# Tuning a helical minibinder against a bacterial DUF501 protein

A tyrosine on a loop, its broad aromatic ring tipped with a hydroxyl, made a distinctive landmark on the target, a bacterial DUF501 domain-containing protein. The binder was a 65-residue miniprotein with two helices. All structures and binding outcomes described here were computed predictions, and none was measured in an experiment.

Target sequence: MYLGGSGYLKDLEIVRKQIRKRISGFLKVSRRCRWGYPQVIMCYPLKEGKPFPTLYWLTCPYLNKCIGELESKGVILSLAKKVQDDIGIRRRLERANNEYARMRFSLLSDSIKEFLREKFPSYLESIRDRGIGGVSSTEGIKCLHAHLAYSLAGGETPVGEEVLKLLPSVECLDSPKCAMIESCR

Starting binder: MSRREKIKEKAQLLARILYNDAVDMESSGGYSPKSVKTIIEMTIFYIEELIRDLEEEEAEEEEEE

Predicted structure:
């Protein structure tokens, strides 16, 4: 048995360079740009034996920069107010958080669920119940990165939908920035 | 999904989890004896599940023959 899937180690190396740190729990690439570089990865819910609630991680440097700019402009607060003011958006967000949590929970085998239930029940509860960005059921929006990543991976989230409307593009505009990153040490 | 394909997916998942945790140990500063013990215990539980799945596949193949 090997690590599986052709290119897993190549993808991991590229992702490490994209975010300039080690990635815990990297399982696979869930979204690539048109040049074939990772934009979103799927992560295992345990990091070093502890809960890691982020199922989809945004790795694209261009998108991360765009999200940083949106957050600095107060977009989290404006979207949180929109959610607070509209029961329909609130219900869509609740469904998004629940589906995200269900998908993450399904990555745990029955044996691992049993182990956690017996030895670390709070870990199991966190993986089962935390929403997008690690929110509890009563919390709103913690970060835009997680919502955009979920949307790009094919999930439905009203926050990710609004973020997509605010982006000038979901991909680098002129040339693949990751080609230069791939060639760097 | 067939039992054989499920076993393959579970084995690939285990390999990736262990590889990522080993790389994190190499970086230092993040692991305690408790964390390593927890990873080992989870790995044992996971391996035991894979063995049960393989034994069930063997039993099913013998019945079909």

Each trial mutated the best design so far, called the reference, and was compared with it. Mutations were always in the binder, and target residues are identified as such.

## The two helices and their connecting loop

Trial 1 made R52→I in helix 2. The starting design had no reliable placement on the target, so the arginine's contacts were unknown. Computed binding went down. The mutant could not be placed either, leaving no structural explanation.

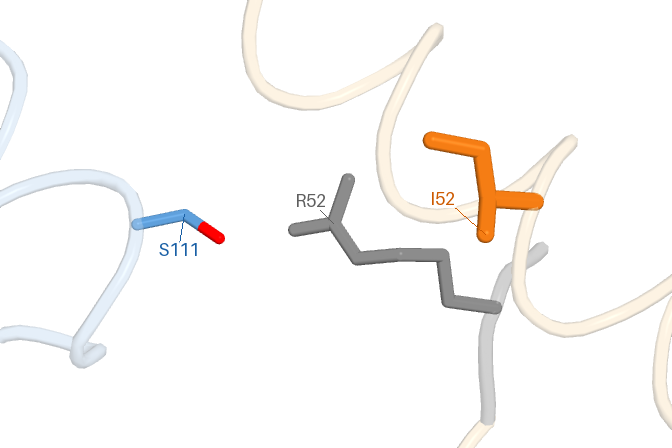
R52→I is shown near target S111, with the old side chain in gray, the new one in orange and the target in blue. Throughout, dashed lines are the polar contacts of just the one model drawn; the text goes by what most predictions agree on, which may be fewer bonds.

Trial 2 combined R16→E, a charge reversal in helix 1, with E41→V in helix 2, again at positions without known partners. The pair lowered computed binding. Docking stayed uncertain, and neither mutation could be singled out.

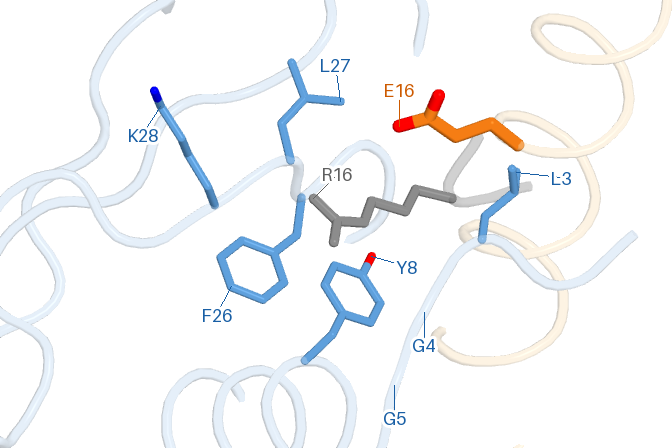
R16→E is shown with target residues including L3, Y8, F26 and L27.

Trial 3 tested N20→V in helix 1 and Y31→K in the loop, on the same unplaced design. Computed binding stayed about level, and no dependable binding geometry emerged.

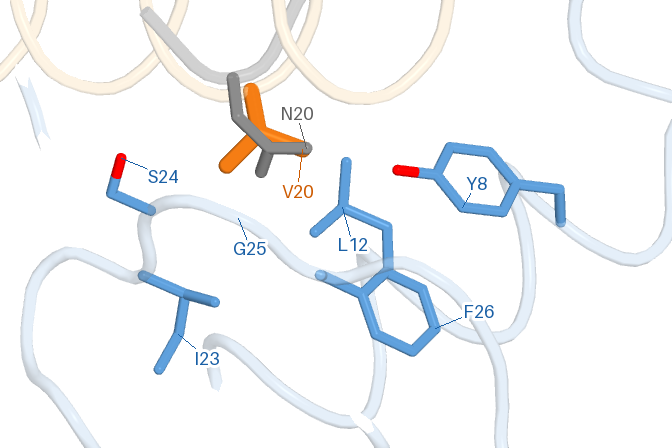
N20→V is shown with target Y8, L12 and I23 through F26.

Trial 4 exchanged hydrophobic residues whose contacts were likewise unknown, L13→I in helix 1 and F45→L in helix 2. Computed binding went up sharply, and this became the reference. The binder now had a defined position, with I13 against target L27 and Y44, and L45 against target F115. The new shapes probably fitted these nonpolar surfaces better, though the credit could not be divided between them.

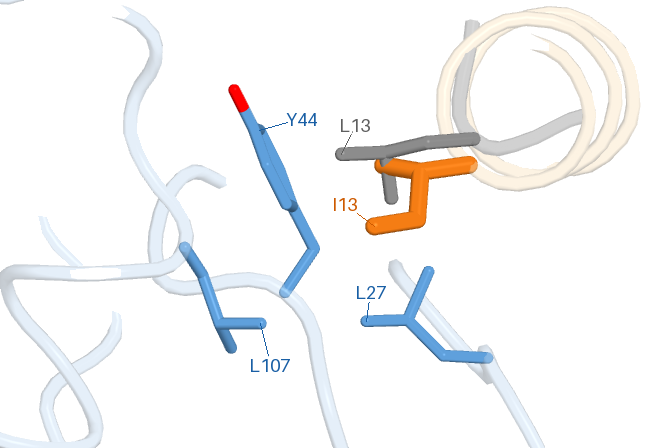
L13→I is shown with target L27, Y44 and L107.

## Helix 1 beside target L27 and Y44

In trial 5, I17→V shortened a side chain that lay against target Y44. This raised computed binding and was carried forward. Valine still met the same ring. It keeps isoleucine's branch next to the backbone with one carbon fewer, which may have let the helix sit more snugly.

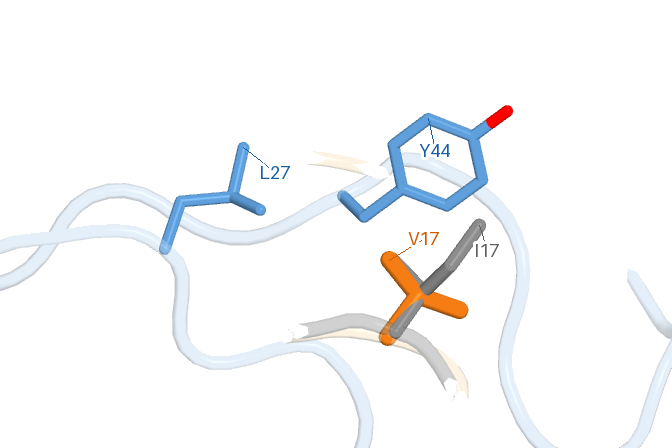
I17→V is shown with target L27 and Y44.

Trial 6 brought together R16→H, V17→I and E41→K. The arginine had rested on target Y8 and L27 and hydrogen-bonded to the L27 backbone, while the valine touched target Y44 and the glutamate target F115. Computed binding fell steeply, and the binder's placement became uncertain. Restoring isoleucine undid the previous gain, and histidine may have been too short to replace arginine, but the effects were not separated.

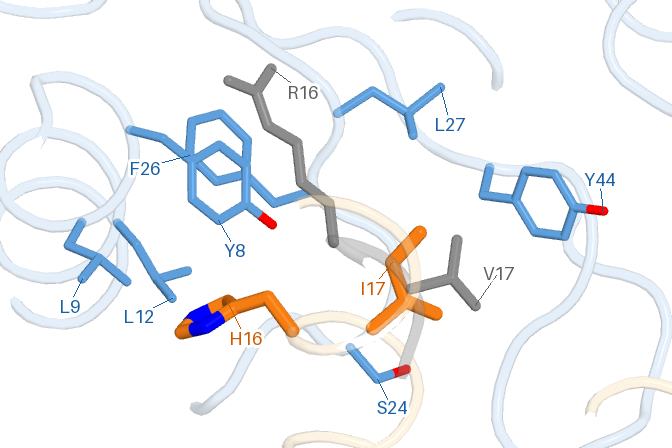
R16→H and V17→I are shown with target residues including Y8, L27 and Y44.

## Helix 2 along target S109 to F115

Trial 7 made D21→N, I39→V and E49→V. Binder D21 had hydrogen-bonded to target S24, and I39 had leaned on target E48. Binder E49, although close to the like-charged target D110, had hydrogen-bonded to target S109 and S111 and the backbone of D110 and S111. A large drop in computed binding followed, with no reliable docking. Valine's side chain cannot form hydrogen bonds, so losing the glutamate was a plausible cause, though the other mutations may have contributed.

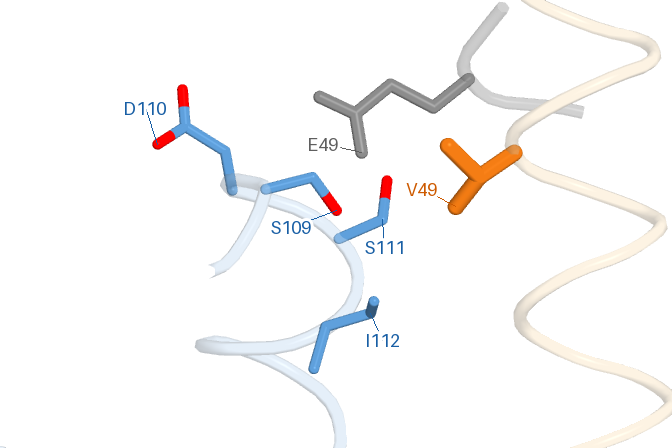
E49→V is shown with target S109, D110, S111 and I112.

Trial 8 introduced E41→P where glutamate had touched target F115. Computed binding hardly moved, so the reference stayed. Proline kept that contact, while small rearrangements elsewhere included binder S35 gaining a hydrogen bond to the target E48 backbone and binder T38 leaving target F115. Proline often disturbs helices, but here gains and losses may have balanced.

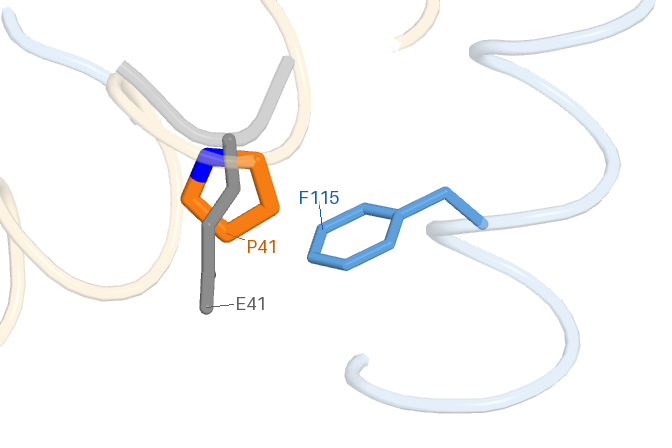
E41→P is shown with target F115.

## The length of helix 1 and neighbouring positions

Trial 9 combined R16→K, V23→E and Y46→M. The arginine had contacted target Y8 and L27, the valine had only grazed target R16 and R22, and the tyrosine had lain against target S109 and I112. Computed binding went up, and all three mutations entered the reference.

Binder K16 kept the arginine's contacts, including the backbone hydrogen bond, and also reached target L3. Binder E23 formed a salt bridge with target R16, and M46 rested on target I112. Placing an acid beside the target's arginines was an appealing explanation, but no trial isolated it.

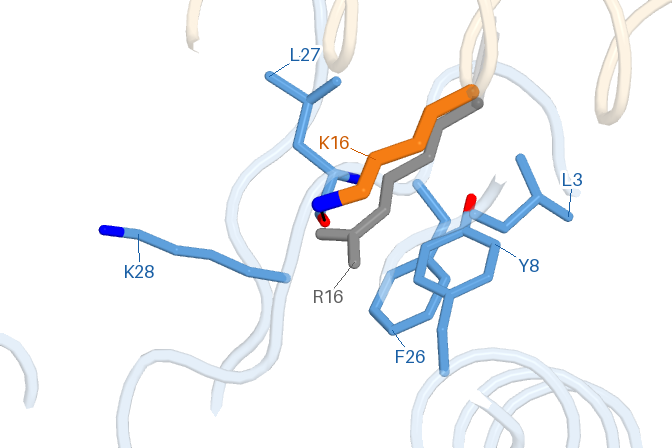
R16→K is shown with target L3, Y8, F26, L27 and K28.

Trial 10 paired V17→T, at the contact with target Y44, with S28→N, where serine had brushed target R22. Computed binding was essentially unchanged, and neither was kept. Threonine still met the tyrosine, while asparagine found no lasting partner. Threonine has nearly valine's shape, suggesting that shape mattered more here than a wholly nonpolar surface.

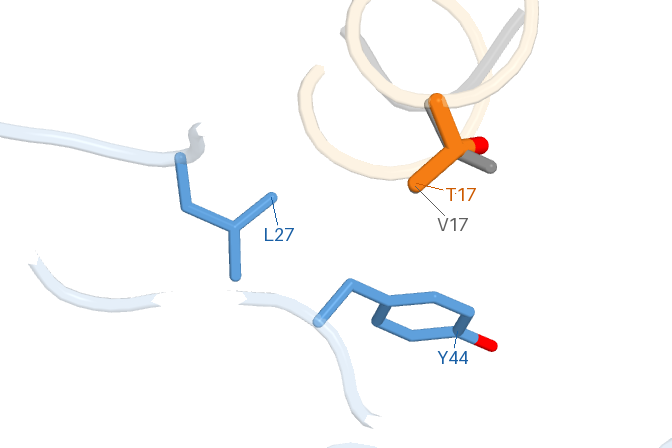
V17→T is shown with target L27 and Y44.

Trial 11 made S27→T and S28→N at the end of helix 1, where the first serine had no stable partner and the second skimmed target R22. Computed binding held steady, leaving the reference in place. Binder T27 remained free, N28 settled against target R22, and S35 hydrogen-bonded to target E48. These added contacts apparently offered little net benefit.

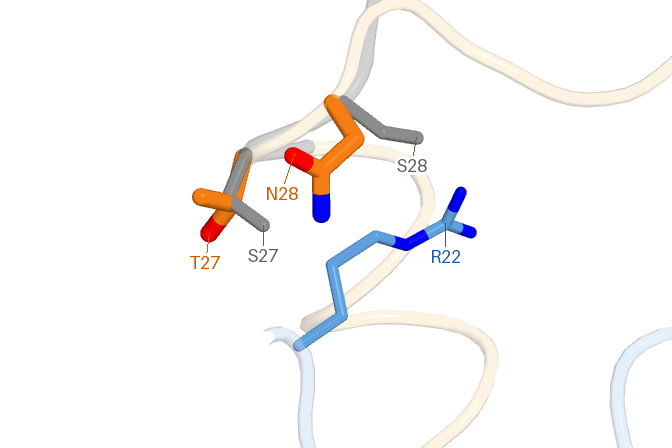
S27→T and S28→N are shown with target R22.

In trial 12, V17→A reduced the side chain facing target Y44 to a methyl group. Computed binding dropped sharply. Alanine still touched the ring, so a lost partner did not explain the result. It probably filled the space too poorly, whereas isoleucine had been a little too large and valine and threonine had fitted.

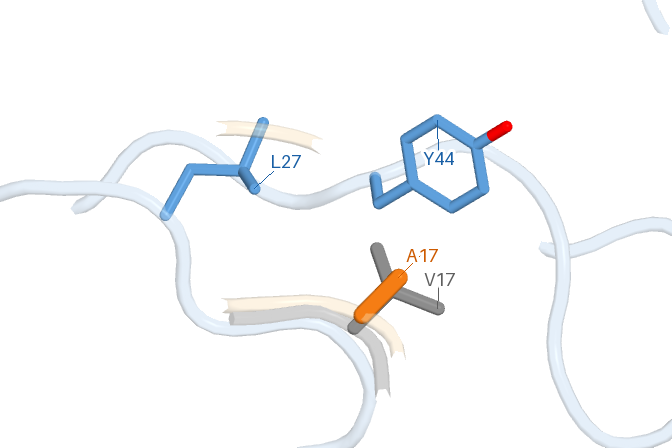
V17→A is shown with target L27 and Y44.

## Around the binder loop, near target R22 and E48

Trial 13 tested L18→T, S27→T and Y31→M. Of the old residues, only the tyrosine had consistently touched the target, at E48. Computed binding went down. Methionine kept that contact, and T27 hydrogen-bonded to target R22. Binder D24 gained a hydrogen bond to target S24 but approached the like-charged target E48, while binder N20 lost its packing and backbone hydrogen bond with target F26. Replacing the leucine or tyrosine may have shifted helix 1, although the cause remained unresolved.

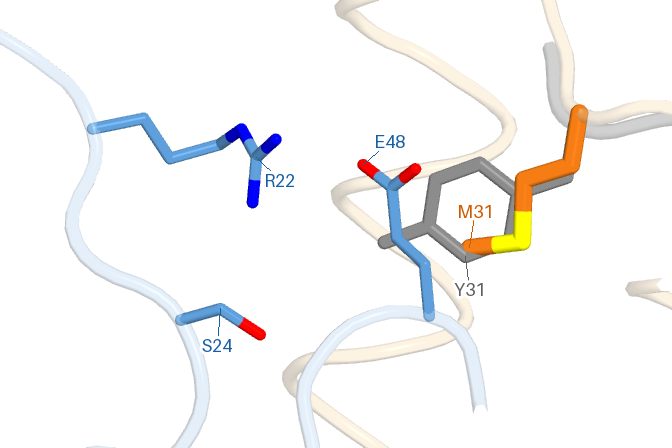
Y31→M is shown with target R22, S24 and E48.

Trial 14 took S28→N alone, at the glancing contact with target R22. No clear change in computed binding resulted, and serine was retained. Asparagine made no persistent contact, though binder S35 now touched target E48. The position seemed to contribute little.

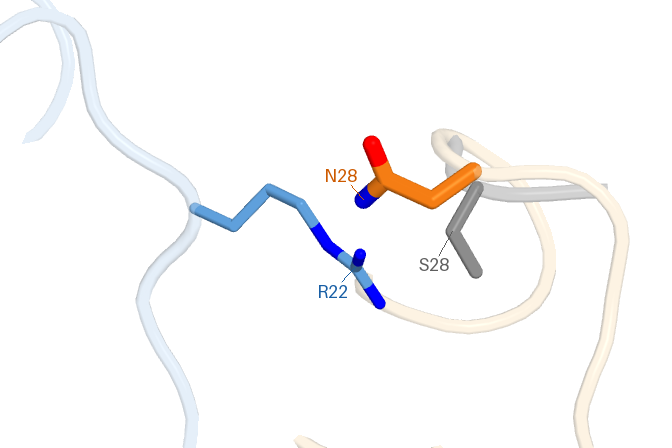
S28→N is shown with target R22.

## The flank of helix 2 and the helix ends

Trial 15 used E41→K to reverse the charge beside target F115. Computed binding remained level, and the mutation was not adopted. Lysine lay against the ring as glutamate and proline had, and binder A15 picked up target Y2. The contact probably relied on side-chain carbons more than charge. Although the reference had since changed, this pointed toward the other two mutations as the cause of the drop in trial 6.

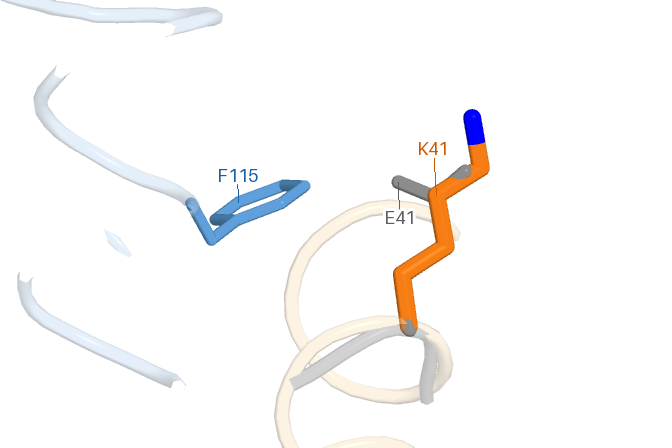
E41→K is shown with target F115.

Trial 16 joined S27→T with E62→G near the binder's C terminus, neither old residue having a regular target partner. Computed binding was about the same, and the reference stood. Neither new residue engaged the target, which likely explained the indifference, although binder D24 drew near the like-charged target E48.

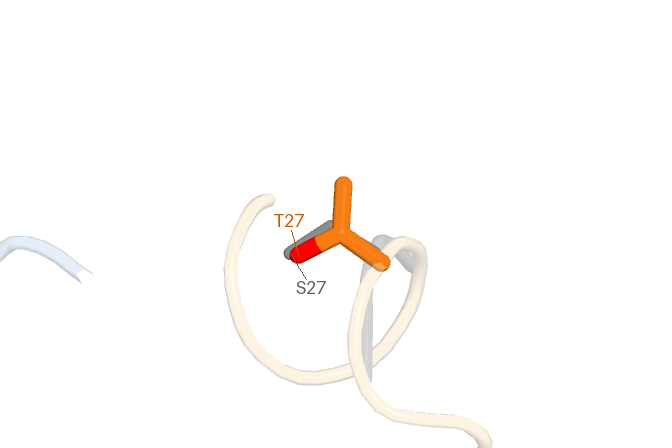
S27→T is shown with no target residue close enough to be drawn.

## The whole interface

The best design came from trial 9 and carried L13→I, R16→K, I17→V, V23→E, F45→L and Y46→M. Its computed binding was far above that of the start, and its interface was confidently modelled.

Final binder: MSRREKIKEKAQILAKVLYNDAEDMESSGGYSPKSVKTIIEMTILMIEELIRDLEEEEAEEEEEE

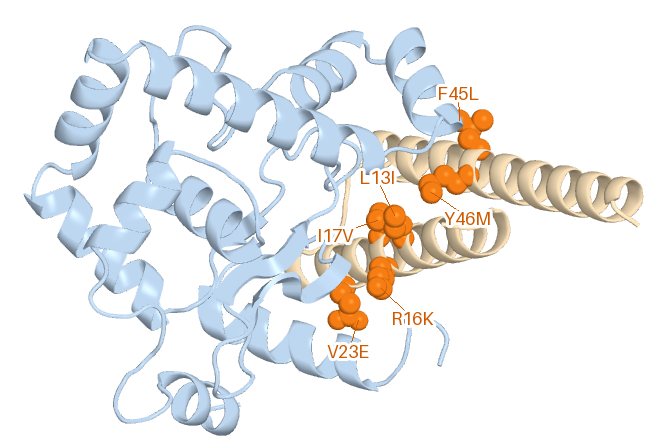
The final complex is shown with the target in pale blue, the binder in pale orange and side chains that differ from the start as orange spheres.

The predictions favored aliphatic side chains on two patches: binder I13 and V17 at the surface formed by target L27 and Y44, and binder M42, L45 and M46 around target I112 and F115. Position 17 did best with a branched side chain of valine's size. Binder Y19 added an aromatic contact with target L3, L9 and L12.

Around these patches, the favored design placed a long basic residue at 16 to reach the target L27 backbone, and N20 to bond with target Y8 and the F26 backbone. Acids at 23 and 24 paired with target R16 and R22, while D21 and E49 bonded to target serines. These roles rested on modelled contacts and grouped mutations, so they were less certain than the preference at 17.

Binder positions 27, 28, 41 and 62 tolerated substitutions without clear gain. The predictions argued against shrinking or enlarging residue 17 and, more tentatively, against histidine at 16, removing the E49 hydrogen bonds, or pulling N20 away from target F26.